Nanobody mutations against a SAM domain-containing protein

The target is a SAM domain-containing protein from Dreissena polymorpha.

Target sequence: MAVRKTVENVLQEIGLYALLGNFVGQKIEFDSLTHLSDTELGRLSVTTIGDRVRLREKVREVGQLQDNSVSRWVKYNLSLYNARNQRKFR

Starting nanobody, numbered sequentially along the chain: QVQLVESGGGLVQPGGSLRLSCAASGFTLYNYYNYWVRQAPGKGPEWLSHMRPNSGRTKYTDSVKGRFTISRDNAKNTLYLQMNSLKPDDTAVYYCVAVNEYNLGDSYWGQGTQVTVSS

The predicted pose of the binder on its target:
């Protein structure tokens, strides 16, 4: 299962999709989300304690799902590499 | 030319320590998932640890947690695995892997380095 590690996906999943324009306008990327202070979130119109908690928790969740997806891919490719012994992967 | 080169393997007594290195060229490790994996004789491959792109947040499999430490020196574009309290069961070929999370086919593997833990 492919995980969408994007600001759009995070906002949609926590019911804040209407704020996407604010994030795009400030050029916020997914990897930036973990570093945003409460002040910066306020500037993006994420103003309630509850929404800030949900945002931070969703970012962690999406990151963990992506980690799992990449790890499954690595494990699969190691199985192929092992079976062929001399194969070189790109 | 893209390349990953592991080094630092060898023969060590039980309880000993080794530090493996994985030098990357032709791309920047910081932007990729970085993995250490191993394969013991007669066993399937086992992932051990990874480091996320950018943040560098780490994860470990239970069998090595507390004994092995993954780290990265971005200035040298080099990934490390510090292995302490080595056991005979750690005997394996160790590989580093770099994976582009947005295009998994854009991944690179080292040649492997042998670690042998024996009296």
């Amino acid at each position: 299962m492919a995980v969408r590690k994007t600001v759009e996906n995070v906002l949609q999943e926590i019911g804040l999709y209407a704020l996407l324009g604010n994030f795009v306008g400030q050029k916020i990327e997914f990897d930036s989300l973990t570093h945003l202070s409460d002040t910066e979130l306020g500037r993006l119109s994420v103003t309630t304690i509850g929404d800030r908690v949900r945002l931070r928790e969703k970012v962690r969740e999406v990151g963990q799902l992506q980690d799992n997806s990449v790890s499954r891919w690595v494990k699969y490719n190691l199985s192929l590499y092992n079976a062929r012994n001399q194969r070189k992967f790109r | 030319q893209v390349q990953l080169v592991e080094s630092g393997g060898g023969l060590v007594q039980p309880g000993g320590s080794l530090r493996l290195s994985c030098a990357a060229s032709g791309f920047t490790l910081y932007n990729y998932y970085n993995y250490w994996v191993r394969q013991a004789p007669g066993k399937g491959p086992e992932w051990l640890s990874h480091m996320r792109p950018n943040s560098g947040r780490t994860k470990y499999t239970d069998s090595v947690k507390g004994r092995f430490t993954i780290s990265r020196d971005n200035a040298k574009n080099t990934l490390y695995l510090q292995m302490n309290s080595l056991k005979p069961d750690d005997t394996a070929v160790y590989y580093c892997v770099a994976v582009n999370e947005y295009n998994l086919g854009d991944s690179y593997w080292g040649q492997g380095t042998q670690v042998t833990v024996s009296s």

All structures and binding outcomes here are computed predictions, and none is a measurement.

Round 1 makes Tyr33→Phe in the nanobody's CDR1. Predicted binding is essentially unchanged. Tyr33 lies against the target's Gln66, Asp67 and Val70 and hydrogen bonds to Asp67, whereas Phe, lacking the hydroxyl, keeps only Val70. The binder's Glu101 also loses its links to target Lys5 and Gln66, but His50 and Arg52 gain polar contacts with target Asp67 and Asp31, which may compensate. The starting design remains the incumbent.

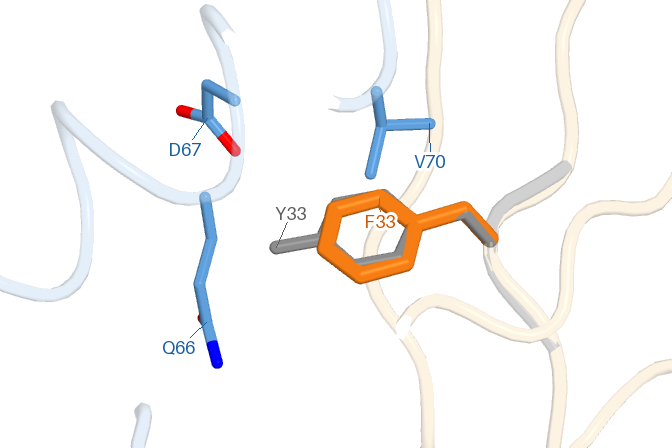
Tyr33→Phe beside target Gln66, Asp67 and Val70, with the old binder laid onto the new pose; close-ups show the old side chain in gray, the new in orange and target residues in blue. Here and below, any dashes link polar atoms that lie close in one sampled model; the text follows the consensus of the predictions, so the two can differ.

Round 2 pairs Ser55→Gly in CDR2 with Val99→Leu in CDR3. The pair is inferior by the score and is dropped. Ser55 has no steady contact, while Val99 rests against the target's Val70 and Trp73. The variant cannot be placed reliably on the target. The longer Leu might crowd that hydrophobic patch, or Gly might loosen CDR2.

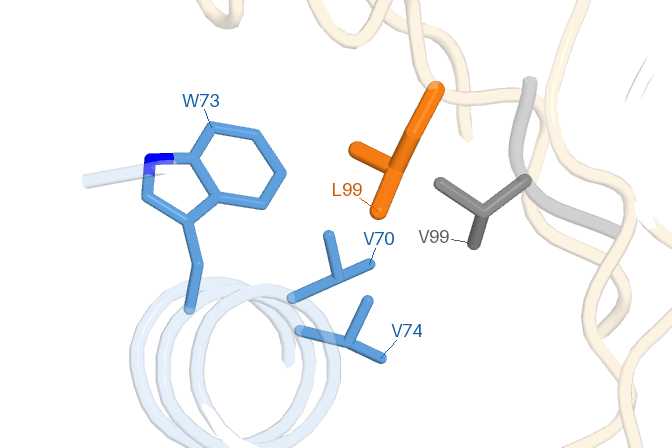
Val99→Leu with target Val70, Trp73 and Val74.

Round 3 tries Arg52→Lys in CDR2 and Gly105→Ala in CDR3. Predicted binding is reduced, and neither is kept. Arg52 forms a salt bridge with the target's Asp67, and Gly105 only grazes target Trp73. Lys preserves the charge but lacks arginine's broad hydrogen-bonding group, while Ala restricts the loop backbone. With the variant's pose uncertain, either could be responsible.

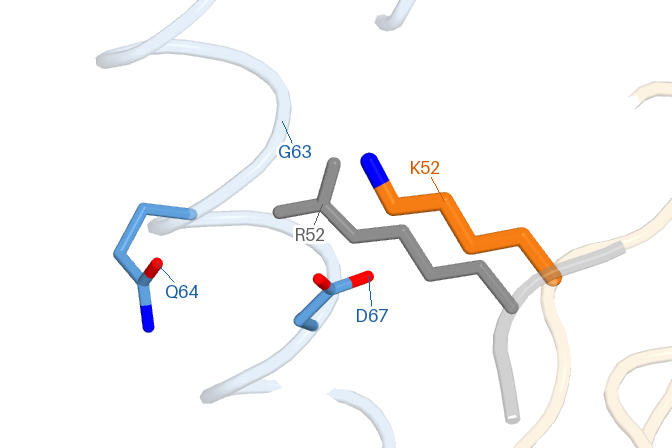
Arg52→Lys with target Gly63, Gln64 and Asp67.

In round 4, Val99→Ile and Tyr102→Trp, both in CDR3, are computed to be unfavorable. Val99 meets the target's Val70 and Trp73, Tyr102 brushes target Lys5, and the variant has no dependable placement. Both enlargements of Val99 accompany a decline, suggesting limited room, but neither is tested alone. The starting design stays.

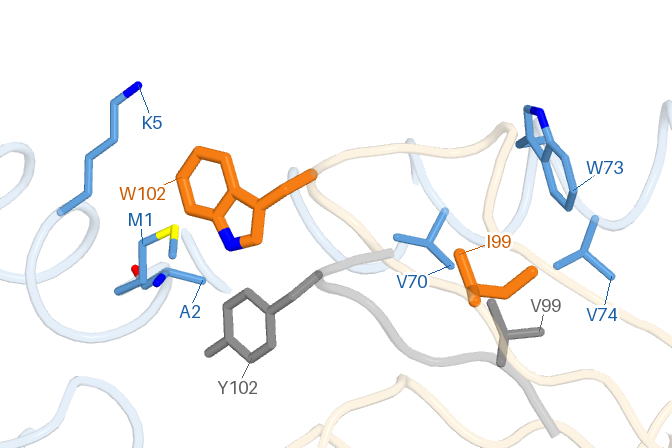
Val99→Ile and Tyr102→Trp with target Met1, Ala2, Lys5, Val70, Trp73 and Val74.

Round 5 makes Tyr33→Ser in CDR1, which is inferior by the score and is discarded. The new contacts cannot be read with confidence. Ser has a hydroxyl, but is probably too short to reach the target's Asp67 or cover Val70 as Tyr does. Since Phe is tolerated, the ring seems to matter more than the hydroxyl.

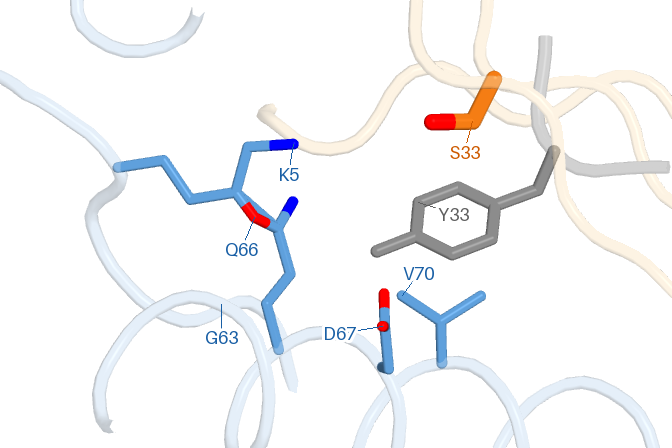
Tyr33→Ser with target Lys5, Gly63, Gln66, Asp67 and Val70.

Round 6 introduces Leu104→Tyr in CDR3, and predicted binding is improved. Leu contacts only the target's Trp73. Tyr keeps that contact, extends over Val70 and hydrogen bonds to Ser69. A flat ring with a polar tip appears to suit this stretch of helix, where hydrophobic side chains sit beside a serine. The Tyr104 design becomes the incumbent.

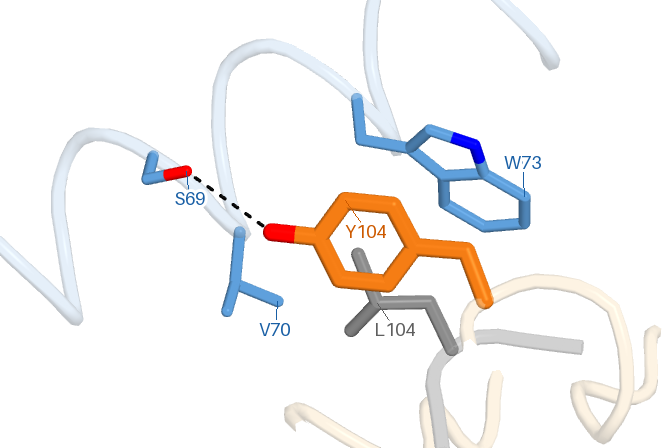
Leu104→Tyr with target Ser69, Val70 and Trp73.

Round 7 combines Arg52→Ile in CDR2 with Tyr104→Phe in CDR3. The combination is computed to be strongly unfavorable and is rejected. In the incumbent, Arg52 lies against the target's Gly63 and pairs with Asp67, while Tyr104 bonds to Ser69. No reliable pose emerges, but Ile cannot make the salt bridge and Phe cannot make the hydrogen bond. Their separate costs are unknown.

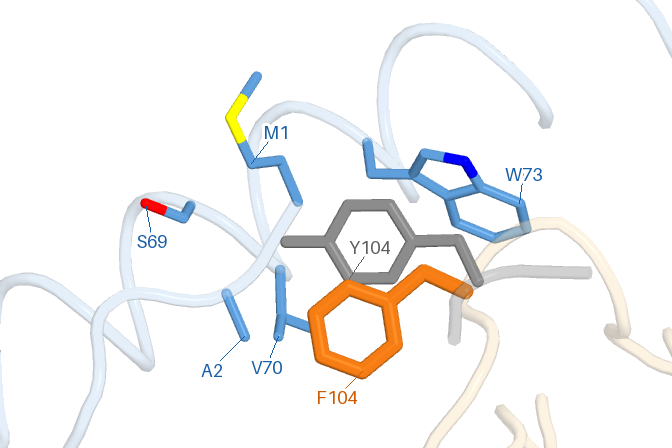
Tyr104→Phe with target Met1, Ala2, Ser69, Val70 and Trp73.

With Tyr104→Trp in CDR3, round 8 is inferior by the score. Trp covers the target's Ser69, Val70 and Trp73 but gives up the hydrogen bond to Ser69. The binder's Lys59 and Glu101 lose hydrogen bonds to target Gln64 and Gln66, and its Arg52 approaches the like-charged target Lys5. A larger ring apparently does not replace a well-placed hydroxyl, so Tyr104 stays.

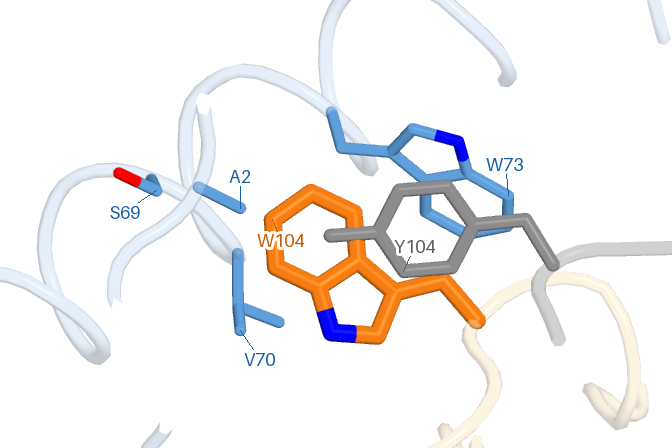
Tyr104→Trp with target Ala2, Ser69, Val70 and Trp73.

Round 9 makes Tyr35→Met in CDR1 and Glu101→Asp in CDR3. Predicted binding is sharply reduced, and the incumbent holds. Tyr35 spans the target's Val70, Ser71 and Val74, hydrogen bonding to Ser71, while Glu101 makes a salt bridge to target Lys5 and a hydrogen bond to Gln66. Met lacks the hydroxyl and Asp has less reach, but the variant's placement is too uncertain to show what matters.

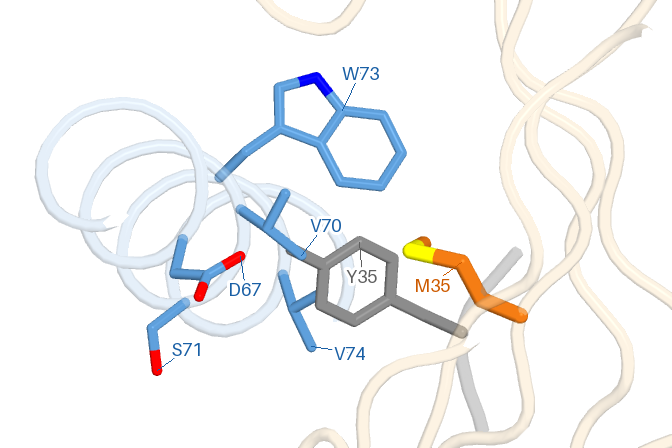
Tyr35→Met with target Asp67, Val70, Ser71, Trp73 and Val74.

Round 10 changes CDR2 with Pro53→Asp and Lys59→Tyr. The result is far inferior by the score and is set aside. Pro53 lightly touches the target's Lys5 and Asp31, and Lys59 hydrogen bonds to target Gln64. The variant finds no trustworthy pose. Plausibly, Asp relaxes the loop and brings negative charge near Asp31, while Tyr removes a positive charge near target Asp67.

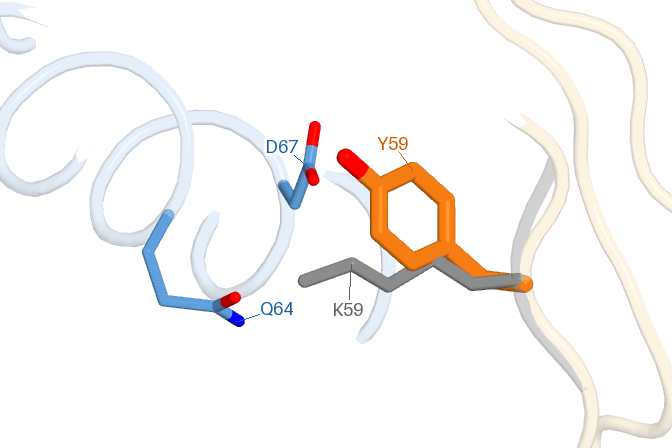
Lys59→Tyr with target Gln64 and Asp67, the variant laid onto the earlier design's pose.

Round 11 tests Tyr33→Met in CDR1, which is computed to be unfavorable. Met keeps contact with the target's Val70 but loses Gln66 and Asp67, while the binder's Pro45 picks up target Lys75. Phe keeps the same local contact without a penalty, so contacts alone do not explain the difference; a rigid ring may fill the site better. Tyr33 stays.

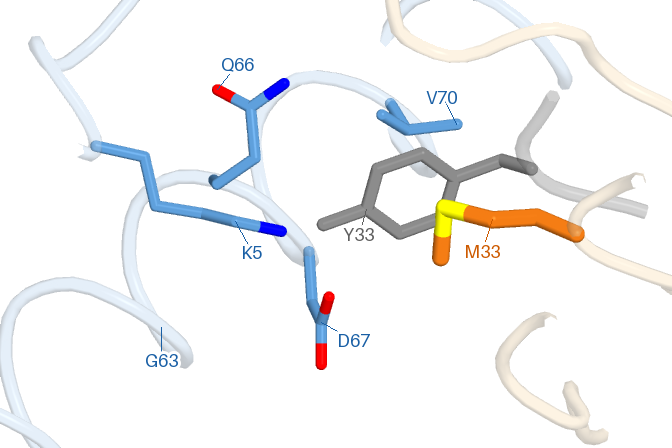
Tyr33→Met with target Lys5, Gly63, Gln66, Asp67 and Val70.

Round 12 brings Arg57→Tyr in CDR2. The variant is superior by the score and becomes the incumbent. Arg57 has only a glancing contact with the target's Thr34, and Tyr an equally faint one with Asp67. These peripheral contacts do not account for the gain.

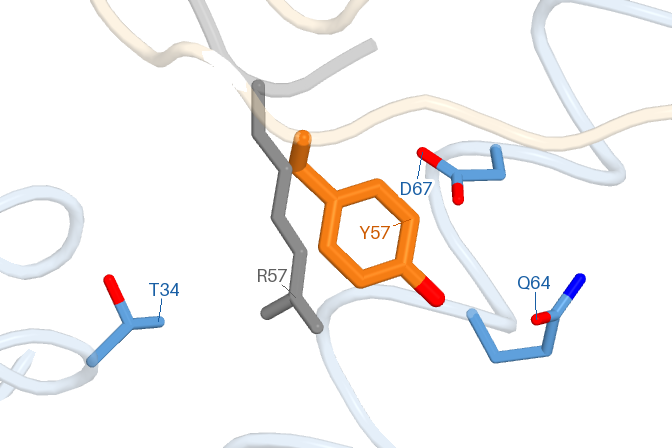
Arg57→Tyr with target Thr34, Gln64 and Asp67.

Round 13 makes Glu101→Asp alone in CDR3, and predicted binding is greatly reduced. Glu101 forms a salt bridge with the target's Lys5 and hydrogen bonds to Gln66, despite sitting near the like-charged Asp31. The Asp variant has no convincing placement. In this background, the shorter side chain may struggle to reach its partners. The incumbent keeps Glu101.

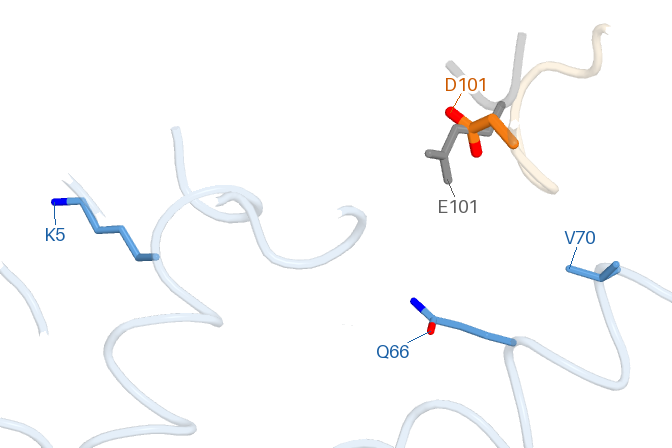
Glu101→Asp with target Lys5, Gln66 and Val70.

Round 14 pairs Tyr35→Thr in CDR1 with Glu101→Asp in CDR3. The pair is computed to be favorable, and both enter the incumbent. Thr35 retains the target's Val74 but gives up Val70 and the hydrogen bonds to Ser71. Asp101 holds the salt bridge to target Lys5, bonds to Gln66 through both side chain and backbone, and no longer lies close to Asp31. The binder's Val37, Trp47 and Lys59 gain contacts with target Val74, Ser71 and Asp67 respectively, while Tyr33 and Arg52 lose some packing against Asp67.

Asp101 scores poorly alongside Tyr35 or Met35, so its effect depends on context. Perhaps the small Thr lets the helix settle against the framework, bringing Asp within reach. Thr35 is not tested alone, so the credit belongs to the pair.

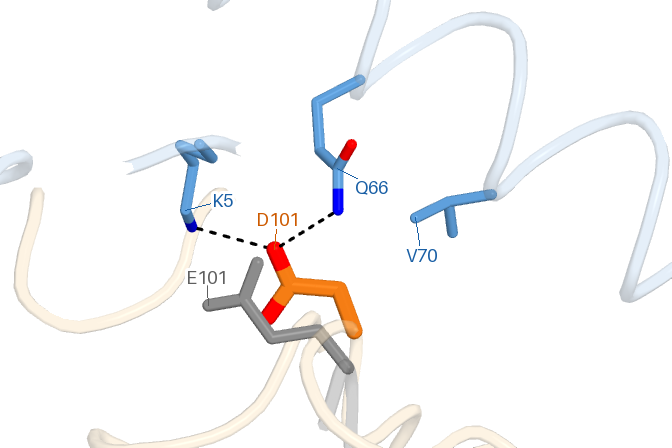
Glu101→Asp with target Lys5, Gln66 and Val70.

In round 15, Arg52→Tyr in CDR2 is far inferior by the score and is not kept. Arg52 rests on the target's Gly63 and makes the salt bridge to Asp67, which neutral Tyr cannot replace; the variant's own contacts are unresolved. The variants carrying Lys or Ile, each with a second mutation, also decline, consistent with a preference for arginine's charge and shape together.

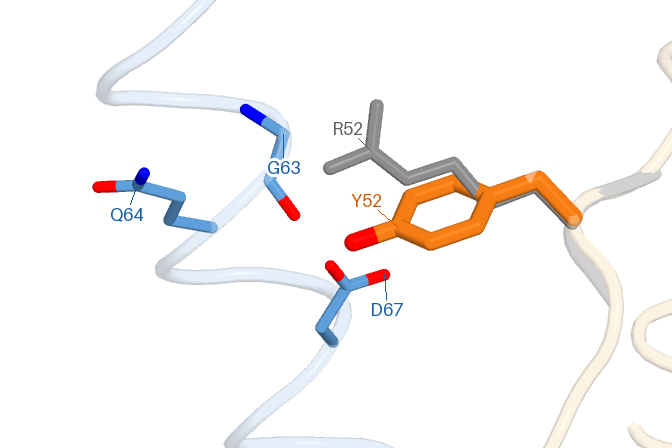
Arg52→Tyr with target Gly63, Gln64 and Asp67, the variant laid onto the earlier design's pose.

Round 16 combines Asn54→Met in CDR2 with Val97→Ile in CDR3. Predicted binding is reduced, and both are dropped. Met still touches the target's Asp31 but loses the hydrogen bond that Asn makes. Position 97 stays marginal, skimming target Trp73 and Val74 before and only Val74 after. The binder's Tyr102 trades its bond to the target's Lys5 backbone for one to Asp31, and Trp109 loses target Val74 and Tyr81. Either a nonpolar group beside an acid or added bulk at 97 could be the cause.

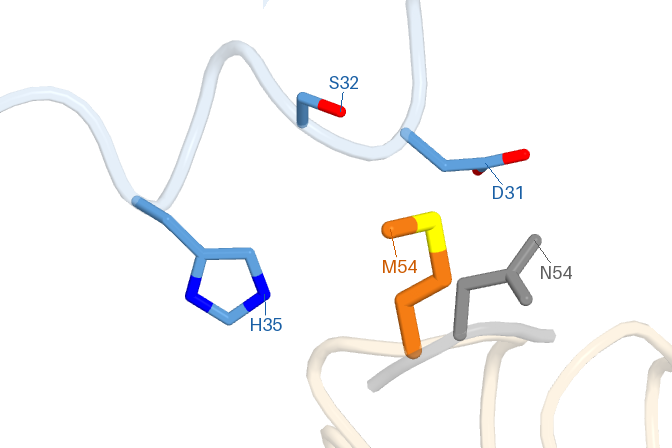
Asn54→Met with target Asp31, Ser32 and His35.

Round 17 makes the CDR3 reversion Tyr104→Leu, which is computed to be unfavorable. Leu contacts the target's Val70 and Trp73 but cannot hydrogen bond to Ser69. The binder's Asp101 drifts toward target Asp31 and loses packing against Gln66, while Tyr102 and Trp109 lose packing against target Lys5 and Tyr81. Tyr104, which is retained, may help position the whole loop.

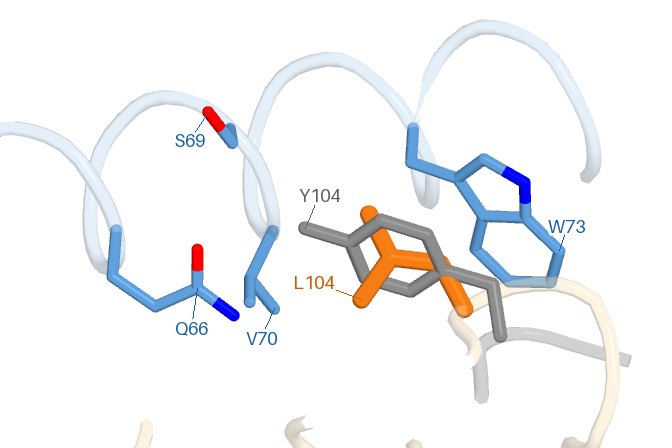
Tyr104→Leu with target Gln66, Ser69, Val70 and Trp73.

Round 18 tries Tyr104→Trp in the current background, and it is inferior by the score. As in round 8, Trp covers the target's Ser69, Val70 and Trp73 without the hydrogen bond. The binder's Tyr33 also loses its bond to target Asp67, and Asp101 its backbone bond and packing with Gln66. The Ser69 bond again appears to outweigh ring size, and the incumbent stands.

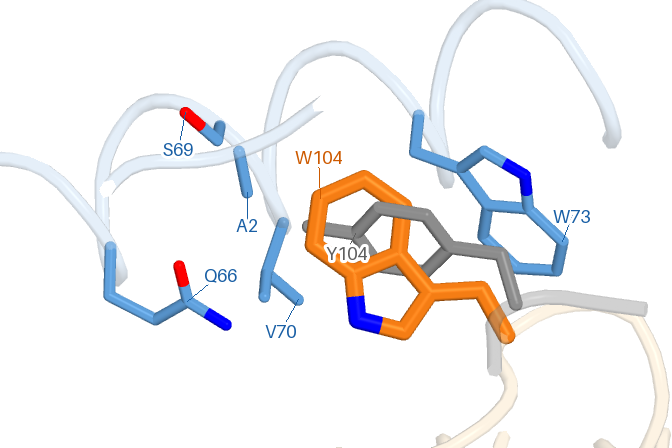
Tyr104→Trp with target Ala2, Gln66, Ser69, Val70 and Trp73.

Round 19 makes Tyr102→Gln in CDR3, leaving predicted binding about level. Tyr lies along the target's Lys5 and hydrogen bonds to its backbone, whereas Gln only brushes Lys5 and Gln66. The binder's Tyr95, Trp109 and Gly110 also lose contact with target Tyr81. The contacts do not explain why these losses cost so little. The incumbent keeps Tyr102.

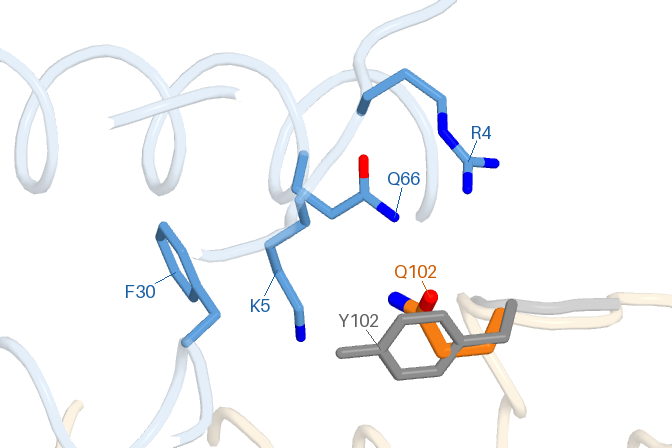
Tyr102→Gln with target Arg4, Lys5, Phe30 and Gln66.

The best design overall is that of round 14, carrying Tyr35→Thr, Arg57→Tyr, Glu101→Asp and Leu104→Tyr. It is far superior to the start by the score, though its predicted interface is only moderately confident.

Final sequence: QVQLVESGGGLVQPGGSLRLSCAASGFTLYNYYNTWVRQAPGKGPEWLSHMRPNSGYTKYTDSVKGRFTISRDNAKNTLYLQMNSLKPDDTAVYYCVAVNDYNYGDSYWGQGTQVTVSS

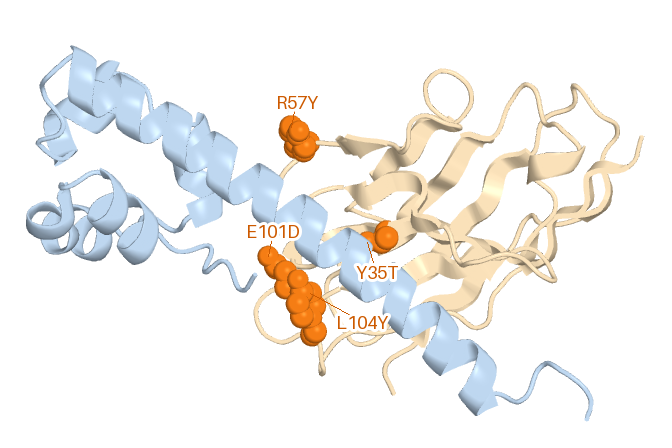
The whole final complex, with the target in pale blue, the binder in pale orange and side chains that differ from the start as orange spheres.

The predictions favor a binder that covers the target's helical face at Val70, Trp73, Val74 and Leu78 and makes polar contacts along its edge. The clearest preferences are Tyr104, whose ring meets target Val70 and Trp73 while its hydroxyl reaches Ser69, and Arg52, opposite target Asp67. Binder position 33 prefers an aromatic ring, with the hydroxyl optional. Thr35 and Asp101 are favored together, the acid engaging target Lys5 and Gln66. Tyr57 helps for unclear reasons, and position 102 tolerates Gln.

The binder's framework residues Val37, Gln39, Pro45, Trp47, Tyr95 and Trp109 carry the modelled interface along target Ser71 to Asn82, but their preferences are untested. The predictions argue against replacing Arg52, putting Ser or Met at 33, putting Leu or Trp at 104, or using Asp101 with Tyr or Met at 35. More tentatively, since the evidence comes from paired mutations, they favor keeping the compact Val99, Pro53, and the polar Asn54 and Lys59 that face the target's Asp31 and Asp67.